Biochemist: A valine stands out at this site, a small greasy side chain in a stretch crowded with arginines. The target is the ribonuclease P protein component from Ignavibacteria, and the binder is a 79-residue minibinder.

The target sequence: MLLKTDNKHKRKLKSKKAIEEIFNSGKVVYSPDKKYRAHYLLHSNTDEFGVKFSVAVSKKAGNAVWRNRVKRLIRETNRLCNKELNDCCLQNKVELKIVFATNKINEKNSRKISLTDTQPPIEEILKRIKSGITSS

The starting design: NEEILSKAEKYAKEYSSISMSMEETVKELRKLFNEKELEEAMEVFIELVIENNPDLIEEEDREDVIEELEEEFEEILEE

Predicted starting complex, target first:
Amino acid sequence: MLLKTDNKHKRKLKSKKAIEEIFNSGKVVYSPDKKYRAHYLLHSNTDEFGVKFSVAVSKKAGNAVWRNRVKRLIRETNRLCNKELNDCCLQNKVELKIVFATNKINEKNSRKISLTDTQPPIEEILKRIKSGITSS
Amino acid sequence: NEEILSKAEKYAKEYSSISMSMEETVKELRKLFNEKELEEAMEVFIELVIENNPDLIEEEDREDVIEELEEEFEEILEE
Repeated sequence: MLLKTDNKHKRKLKSKKAIEEIFNSGKVVYSPDKKYRAHYLLHSNTDEFGVKFSVAVSKKAGNAVWRNRVKRLIRETNRLCNKELNDCCLQNKVELKIVFATNKINEKNSRKISLTDTQPPIEEILKRIKSGITSS
Repeated sequence: NEEILSKAEKYAKEYSSISMSMEETVKELRKLFNEKELEEAMEVFIELVIENNPDLIEEEDREDVIEELEEEFEEILEE
């Protein structure tokens, strides 16, 4: 039996229903600075283990330019920092679905935002999610 | 049309500096232009917003930002 190792489309959450389920039924974790949050669900009855994610930024948080910038920074942070969480999911044979979102950050209070602003709080979110998987 | 370019440029600058929302932009352009002119003004406006934000819009994000701007503009026009 052959395992396909290059199925990158399965790492992104694109279904509107899946995202809504995560918001309605998932657990929530906030960054320590309250700037960001993530909603997440775990599933163990799938053929594909690991982390799938999406980013949602409210239209009330800023204009399209700013919202896109924030989404890109969160995606980049996740790409740089999710290895331990992804490995944890593989070892425990679970699929973790995460929706990252802004919480108290917006265009007016954070007009110029960079990876150095985004990486620490998102890393802490990832660490807290990992702890939740392993503690129970 | 020079009037389209002039107004689109003004509002793209104001939108980019957060002085003007998309709702306000569409409202002002509606006062000035008919349906065909509004379509051209939208295209020029979006191009200029992209040009005004080189620090925030990297090349790989450009299409996503264009699509979001178009969607918002068109949603407001239909309201």

Structural biologist: That is the target's Val65, on a helical stretch with Arg67, Asn68, Arg69 and Arg72. Its Asn63, Glu107 and Arg111 lie in loops. All the structures here are modeled, so every effect on binding is a prediction, not a measurement.

Biochemist: Starting in the binder's fourth helix, can I order E60V+D61E+E68R without worrying about losing binding?

Structural biologist: No, predicted binding drops sharply, and the variant has no reliable placement. In the starting design, binder Asp61 forms a salt bridge with target Arg72, which Glu60 grazes, and binder Glu68 pairs with target Arg67 and Lys71. An arginine facing those positive charges plausibly repels them, but any of the replacements could contribute.

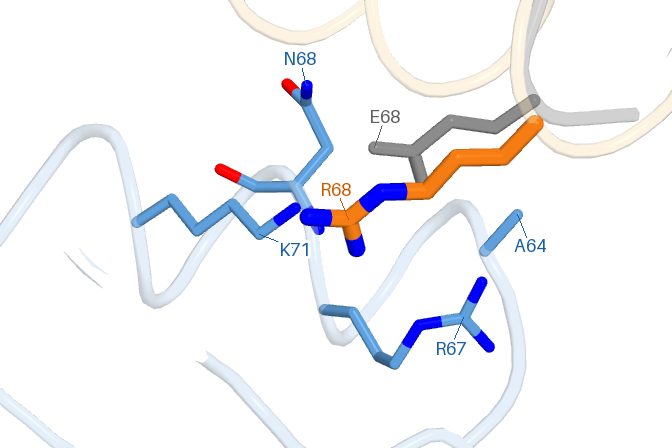
E68R laid onto the earlier pose near target Arg67 and Lys71, with the old side chain gray, the new one orange and target residues blue. These views use one predicted model apiece and draw its polar contacts as dashes; only those that persist from model to model count as bonds in the text.

Biochemist: Does V49W+D61I+E72D sacrifice binding strength?

Structural biologist: Yes, a great deal of predicted strength, with no dependable pose left. Binder Val49, in the third helix, only brushes target Val65, and tryptophan may be too large there. Isoleucine at 61 cannot pair with target Arg72, and the shorter aspartate at 72 may fall short of target Arg67.

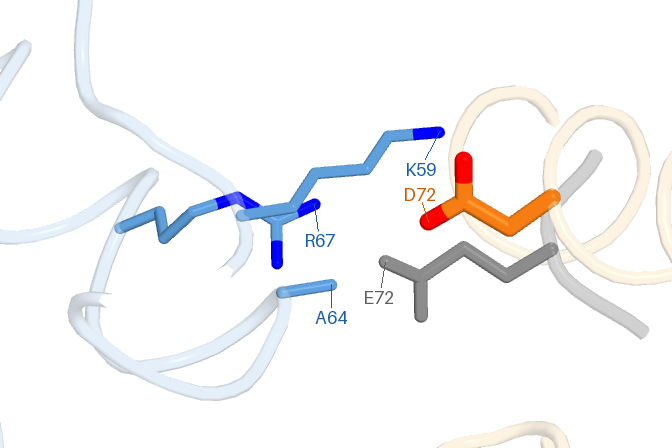
E72D laid onto the earlier pose near target Lys59, Ala64 and Arg67.

Biochemist: Would E3K+I18N+N53Q bind the target weaker than the running best, or stronger?

Structural biologist: Stronger, by prediction, so it becomes the running best. Binder loop residue Ile18 rests against target Glu107 and Arg111, whereas Asn18 hydrogen-bonds to target Asn63 and Glu107. In the third helix, Gln53 keeps the contact with target Val65 and also reaches Asn63. Binder Asp55 and Leu56 engage target Arg111, though binder Glu58 loses target Arg69. Lys3 makes no lasting contact. Amides seem suited to this polar patch, but the credit belongs to the set.

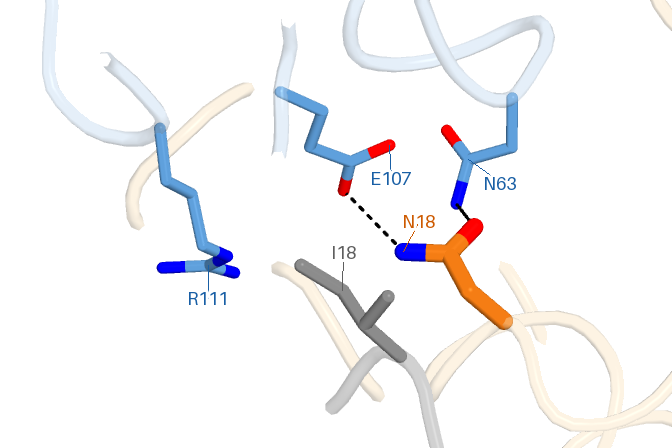
I18N beside target Asn63, Glu107 and Arg111.

Biochemist: Gain, loss or no change from Y15M+E58D+E72K?

Structural biologist: A large predicted loss, with no trustworthy pose. Tyr15, in the binder's first helix, lies against target Asn63 and hydrogen-bonds to the Ala64 backbone, a bond methionine is ill equipped to replace. The variant also shortens the loop acid that pairs with target Arg72 and reverses the charge facing target Arg67.

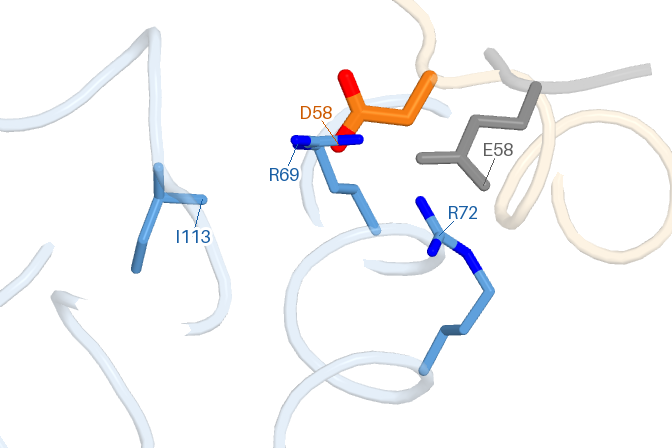
E58D laid onto the earlier pose near target Arg69 and Arg72.

Biochemist: Does V49Q+D64N+E68L leave binding intact?

Structural biologist: No, it is predicted to impair binding badly, and the pose becomes uncertain. Binder Val49 and Asp64 only skim target Val65 and Asn68, respectively, while binder Glu68 pairs with target Lys71. Removing both acids may weaken attraction to this basic surface, or glutamine may disturb the binder's own packing. The contacts cannot settle it.

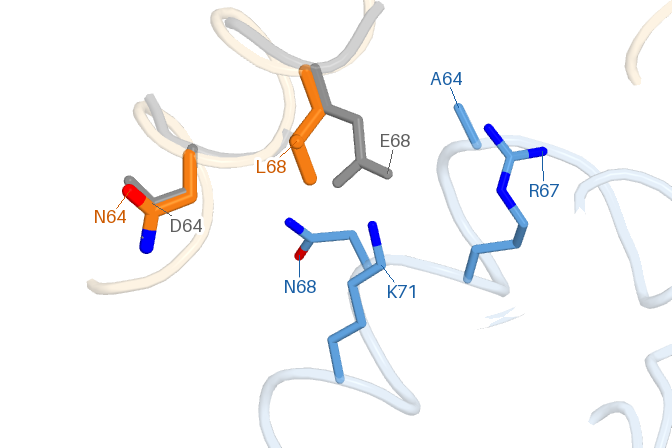
E68L and D64N laid onto the earlier pose near target Arg67, Asn68 and Lys71.

Biochemist: With Q53N+D64H+E75Q, is binding to the target tightened or loosened?

Structural biologist: Loosened, by the look of the model. Back as asparagine, binder residue 53 still touches target Val65 but hydrogen-bonds to Arg111 instead of Asn63. Binder Gln75 gives up the salt bridge with target Lys59, and His64, like the aspartate, hardly meets target Asn68. Binder Glu58 regains target Arg69, apparently too little to compensate.

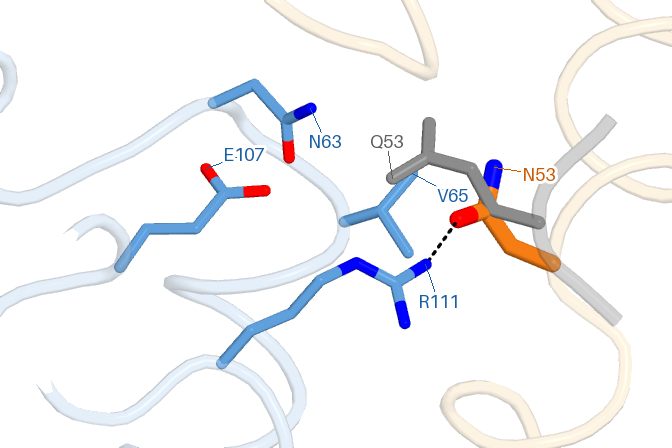
Q53N among target Asn63, Val65, Glu107 and Arg111.

Biochemist: Can I order Y15F without worrying about losing binding?

Structural biologist: No, binding is expected to fall steeply, and the binder no longer docks convincingly. Phenylalanine keeps the ring that lies against target Asn63 and lacks only the hydroxyl. That points to the hydrogen bond with the target's Ala64 backbone as an anchor, one that a ring alone cannot supply.

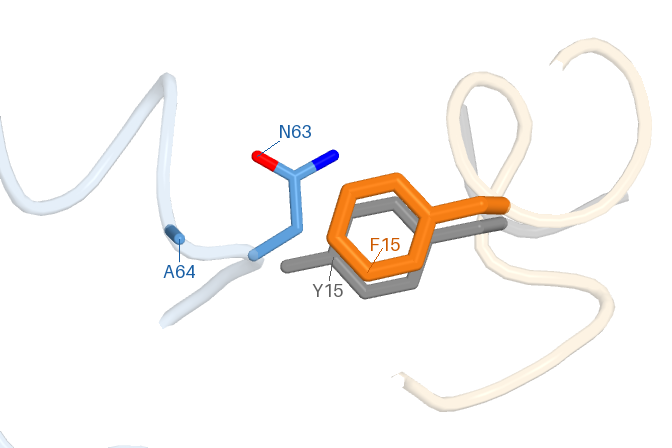
Y15F beside target Asn63 and Ala64.

Biochemist: Does E68A sacrifice binding strength?

Structural biologist: No, predicted strength improves, and this is the new running best. Binder Glu68 gives up its salt bridge with target Lys71, Ala68 lightly touches target Asn68, and binder Glu58 recovers target Arg69. My inference is that a small side chain lets the helices sit together more comfortably. That fits the poor variants carrying arginine or leucine here, although those have other replacements too.

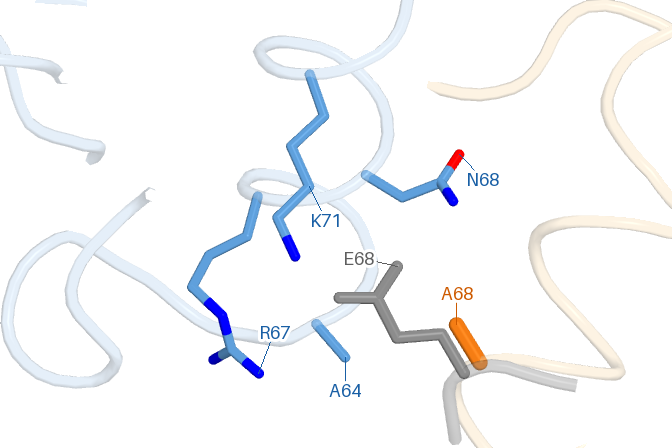
E68A near target Arg67, Asn68 and Lys71.

Biochemist: Would Q53Y bind the target weaker than the running best, or stronger?

Structural biologist: Much weaker, the prediction says. Tyr53 looks fine locally, touching target Val65 as the glutamine does and hydrogen-bonding to Asn63. Its neighbors pay, however: binder Asp55 loses its salt bridge with target Arg111, and binder Leu56 loses target Val65 and Arg111. The bulky ring probably holds that part of the third helix away.

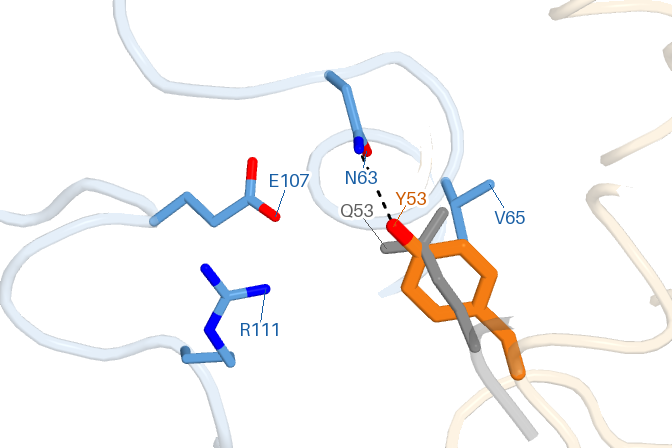
Q53Y among target Asn63, Val65, Glu107 and Arg111.

Biochemist: Gain, loss or no change from L56V+D64S+V65D?

Structural biologist: A large computed loss. Binder Leu56 nestles against target Val65, Trp66, Arg69 and Arg111, while the shorter valine holds none of them. The pose shifts, and binder Asp55, Ile57 and Glu58 lose their earlier partners. Binder Ser64 and Asp65 go from marginal positions to bonding with target Asn68 and Arg72, and Asp65 also pairs with target Arg69. Those polar gains seemingly cannot make up for the lost packing.

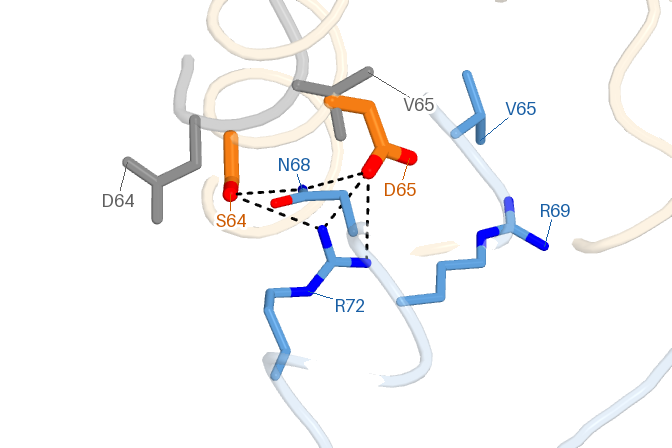
V65D and D64S beside target Val65, Asn68, Arg69 and Arg72.

Biochemist: Does E58R leave binding intact?

Structural biologist: No, it impairs predicted binding. Glu58, in the binder's loop, pairs with target Arg69, whereas Arg58 finds no stable partner. The pose shifts, and binder Leu56 also comes off Arg69. A positive charge probably sits poorly next to that arginine.

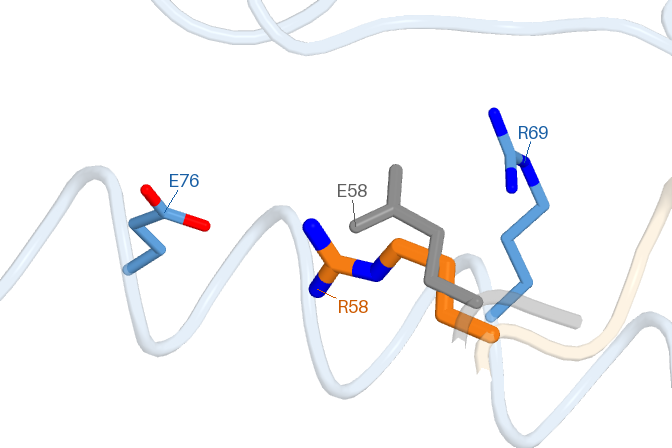
E58R near target Arg69 and Glu76.

Biochemist: With Y15K+E58T+D64E, is binding to the target tightened or loosened?

Structural biologist: Greatly loosened in the prediction, with no credible pose. The variant removes the tyrosine that bonds to the target's Ala64 backbone and the acid that pairs with target Arg69, and lengthens a side chain that grazes target Asn68. Given Y15F, losing the tyrosine could be enough by itself.

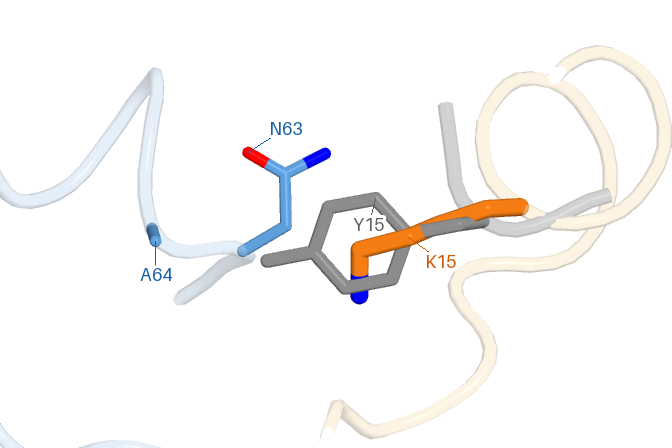
Y15K laid onto the earlier pose near target Asn63 and Ala64.

Biochemist: Can I order L48K+I57V+V65T without worrying about losing binding?

Structural biologist: Yes, predicted binding improves, and the set joins the running best. The binder's Val65 only skims target Val65 and Asn68; Thr65 settles against that valine and hydrogen-bonds to target Arg72. Binder Asp64 and Ala68 now engage target Asn68. Binder Val57 touches target Val65 less than the isoleucine does, and Lys48 has no steady contact. Threonine offers valine's shape plus a hydroxyl, which may suit this mixed surface, though no variant isolates it.

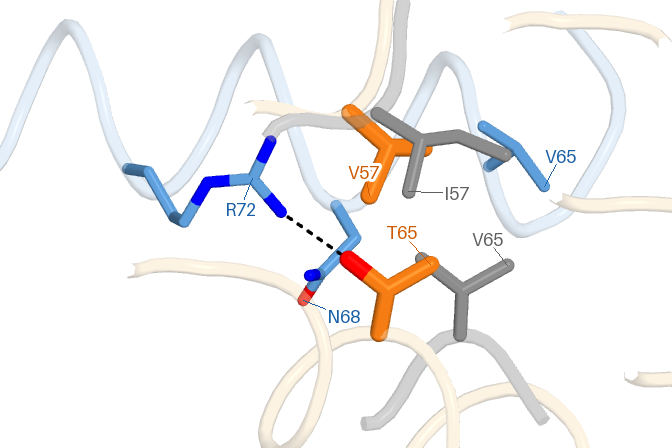
V65T and I57V beside target Val65, Asn68 and Arg72.

Biochemist: Does Q53F+D64E+T65Y sacrifice binding strength?

Structural biologist: Yes, heavily by prediction, and no pose is reliable. Binder Gln53 and Thr65 both lie against target Val65, so aromatic rings there probably crowd it. The longer Glu64 may also spoil the aspartate's hydrogen bond to target Asn68.

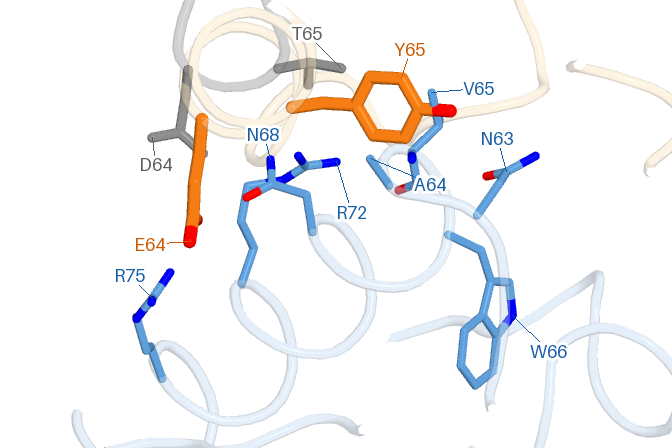
T65Y and D64E laid onto the earlier pose near target Val65, Asn68 and Arg72.

Biochemist: Would K7E+P54K+E60K bind the target weaker than the running best, or stronger?

Structural biologist: Stronger, the model suggests, so these are carried forward. Binder Glu60 has no steady partner, but Lys60 forms a salt bridge with target Glu76, despite coming close to the like-charged Arg72. Binder positions 7 and 54 make no lasting target contact before or after. The new bridge is a plausible cause, though effects on the binder's own helices could matter too.

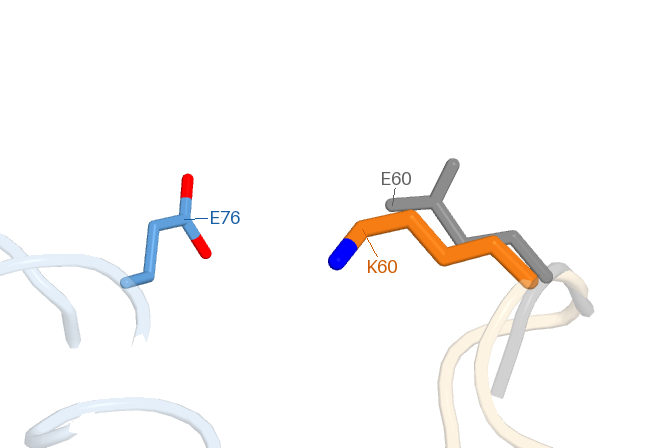
E60K beside target Glu76.

Biochemist: Gain, loss or no change from D64L?

Structural biologist: Loss, and the predicted drop is large. By now binder Asp64 hydrogen-bonds to target Asn68 and lies against Arg72 in a salt bridge. Leucine can make neither bond and merely brushes Arg72. The pose shifts, and binder Asp61 stops resting against that arginine. This spot appears to need a short, charged side chain.

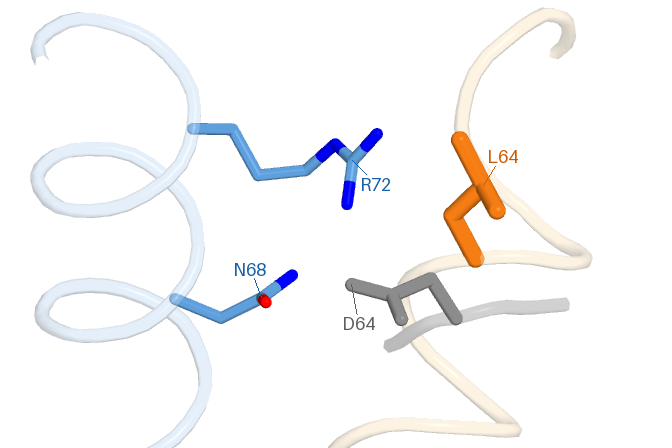
D64L beside target Asn68 and Arg72.

Biochemist: Does Q53F+L56E+K60R leave binding intact?

Structural biologist: No, it severely impairs computed binding. Binder Phe53 touches target Val65 and Arg111 but lacks the hydrogen bond to Asn63. Binder Glu56 abandons the leucine's contacts with target Val65, Trp66 and Arg69, touching Lys112 and pairing with Arg111, which binder Asp55 loses. Binder Arg60 misses target Glu76. Any of these losses could contribute.

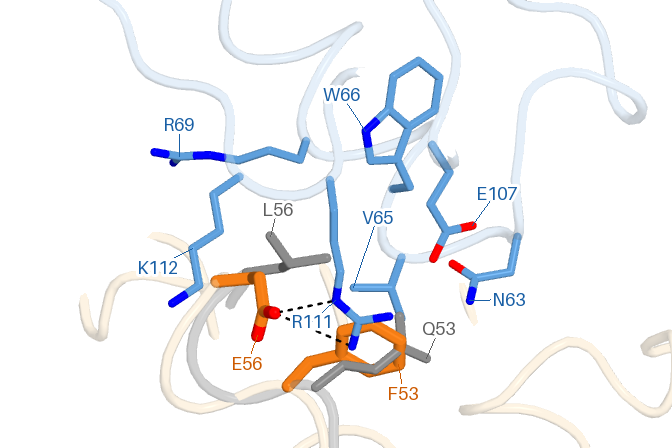
L56E and Q53F near target Asn63, Val65, Trp66, Arg69 and Arg111.

Biochemist: Which design comes out best overall?

Structural biologist: The one carrying E3K+K7E+I18N+L48K+N53Q+P54K+I57V+E60K+V65T+E68A. It is predicted to bind far better than the start, and its modeled interface is confident.

Its sequence: NEKILSEAEKYAKEYSSNSMSMEETVKELRKLFNEKELEEAMEVFIEKVIENQKDLVEEKDREDTIEALEEEFEEILEE

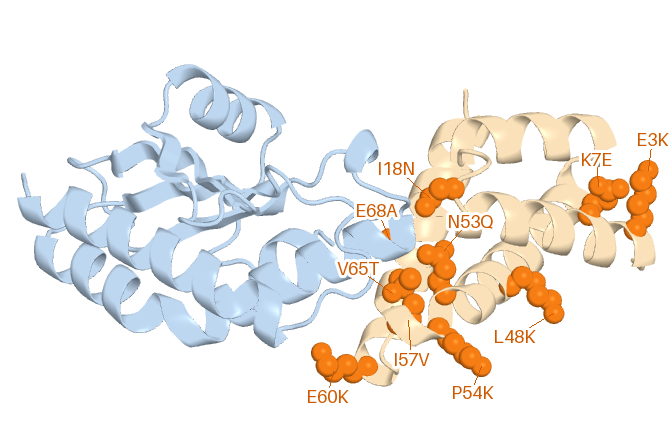
The final complex, with the target pale blue, the binder pale orange and side chains that differ from the start as orange spheres.

Biochemist: So what does this target want from a binder?

Structural biologist: The predictions favor a snug fit around target Val65, surrounded by well-placed polar groups. Binder Leu56, Thr65 and Leu69 cover that valine. Binder Tyr15 offers its hydroxyl to the target's Ala64 backbone, while the amides of binder Asn18 and Gln53 meet target Asn63.

They also favor acids facing the target's arginines: binder Asp55 for Arg111, Glu58 for Arg69, Asp61 and Asp64 for Arg72, and Glu72 for Arg67. Binder position 68 does best as a small alanine, and lysine at 60 can reach target Glu76.

Single replacements give the clearest warnings: avoid losing the hydroxyl at binder position 15, a bulky ring at 53, a positive charge at 58 or a greasy side chain at 64. Shortening or charging Leu56 also looks costly, though that evidence comes from combined replacements. Above all, the models suggest that a new bond is worth little if it dislodges the contacts around it.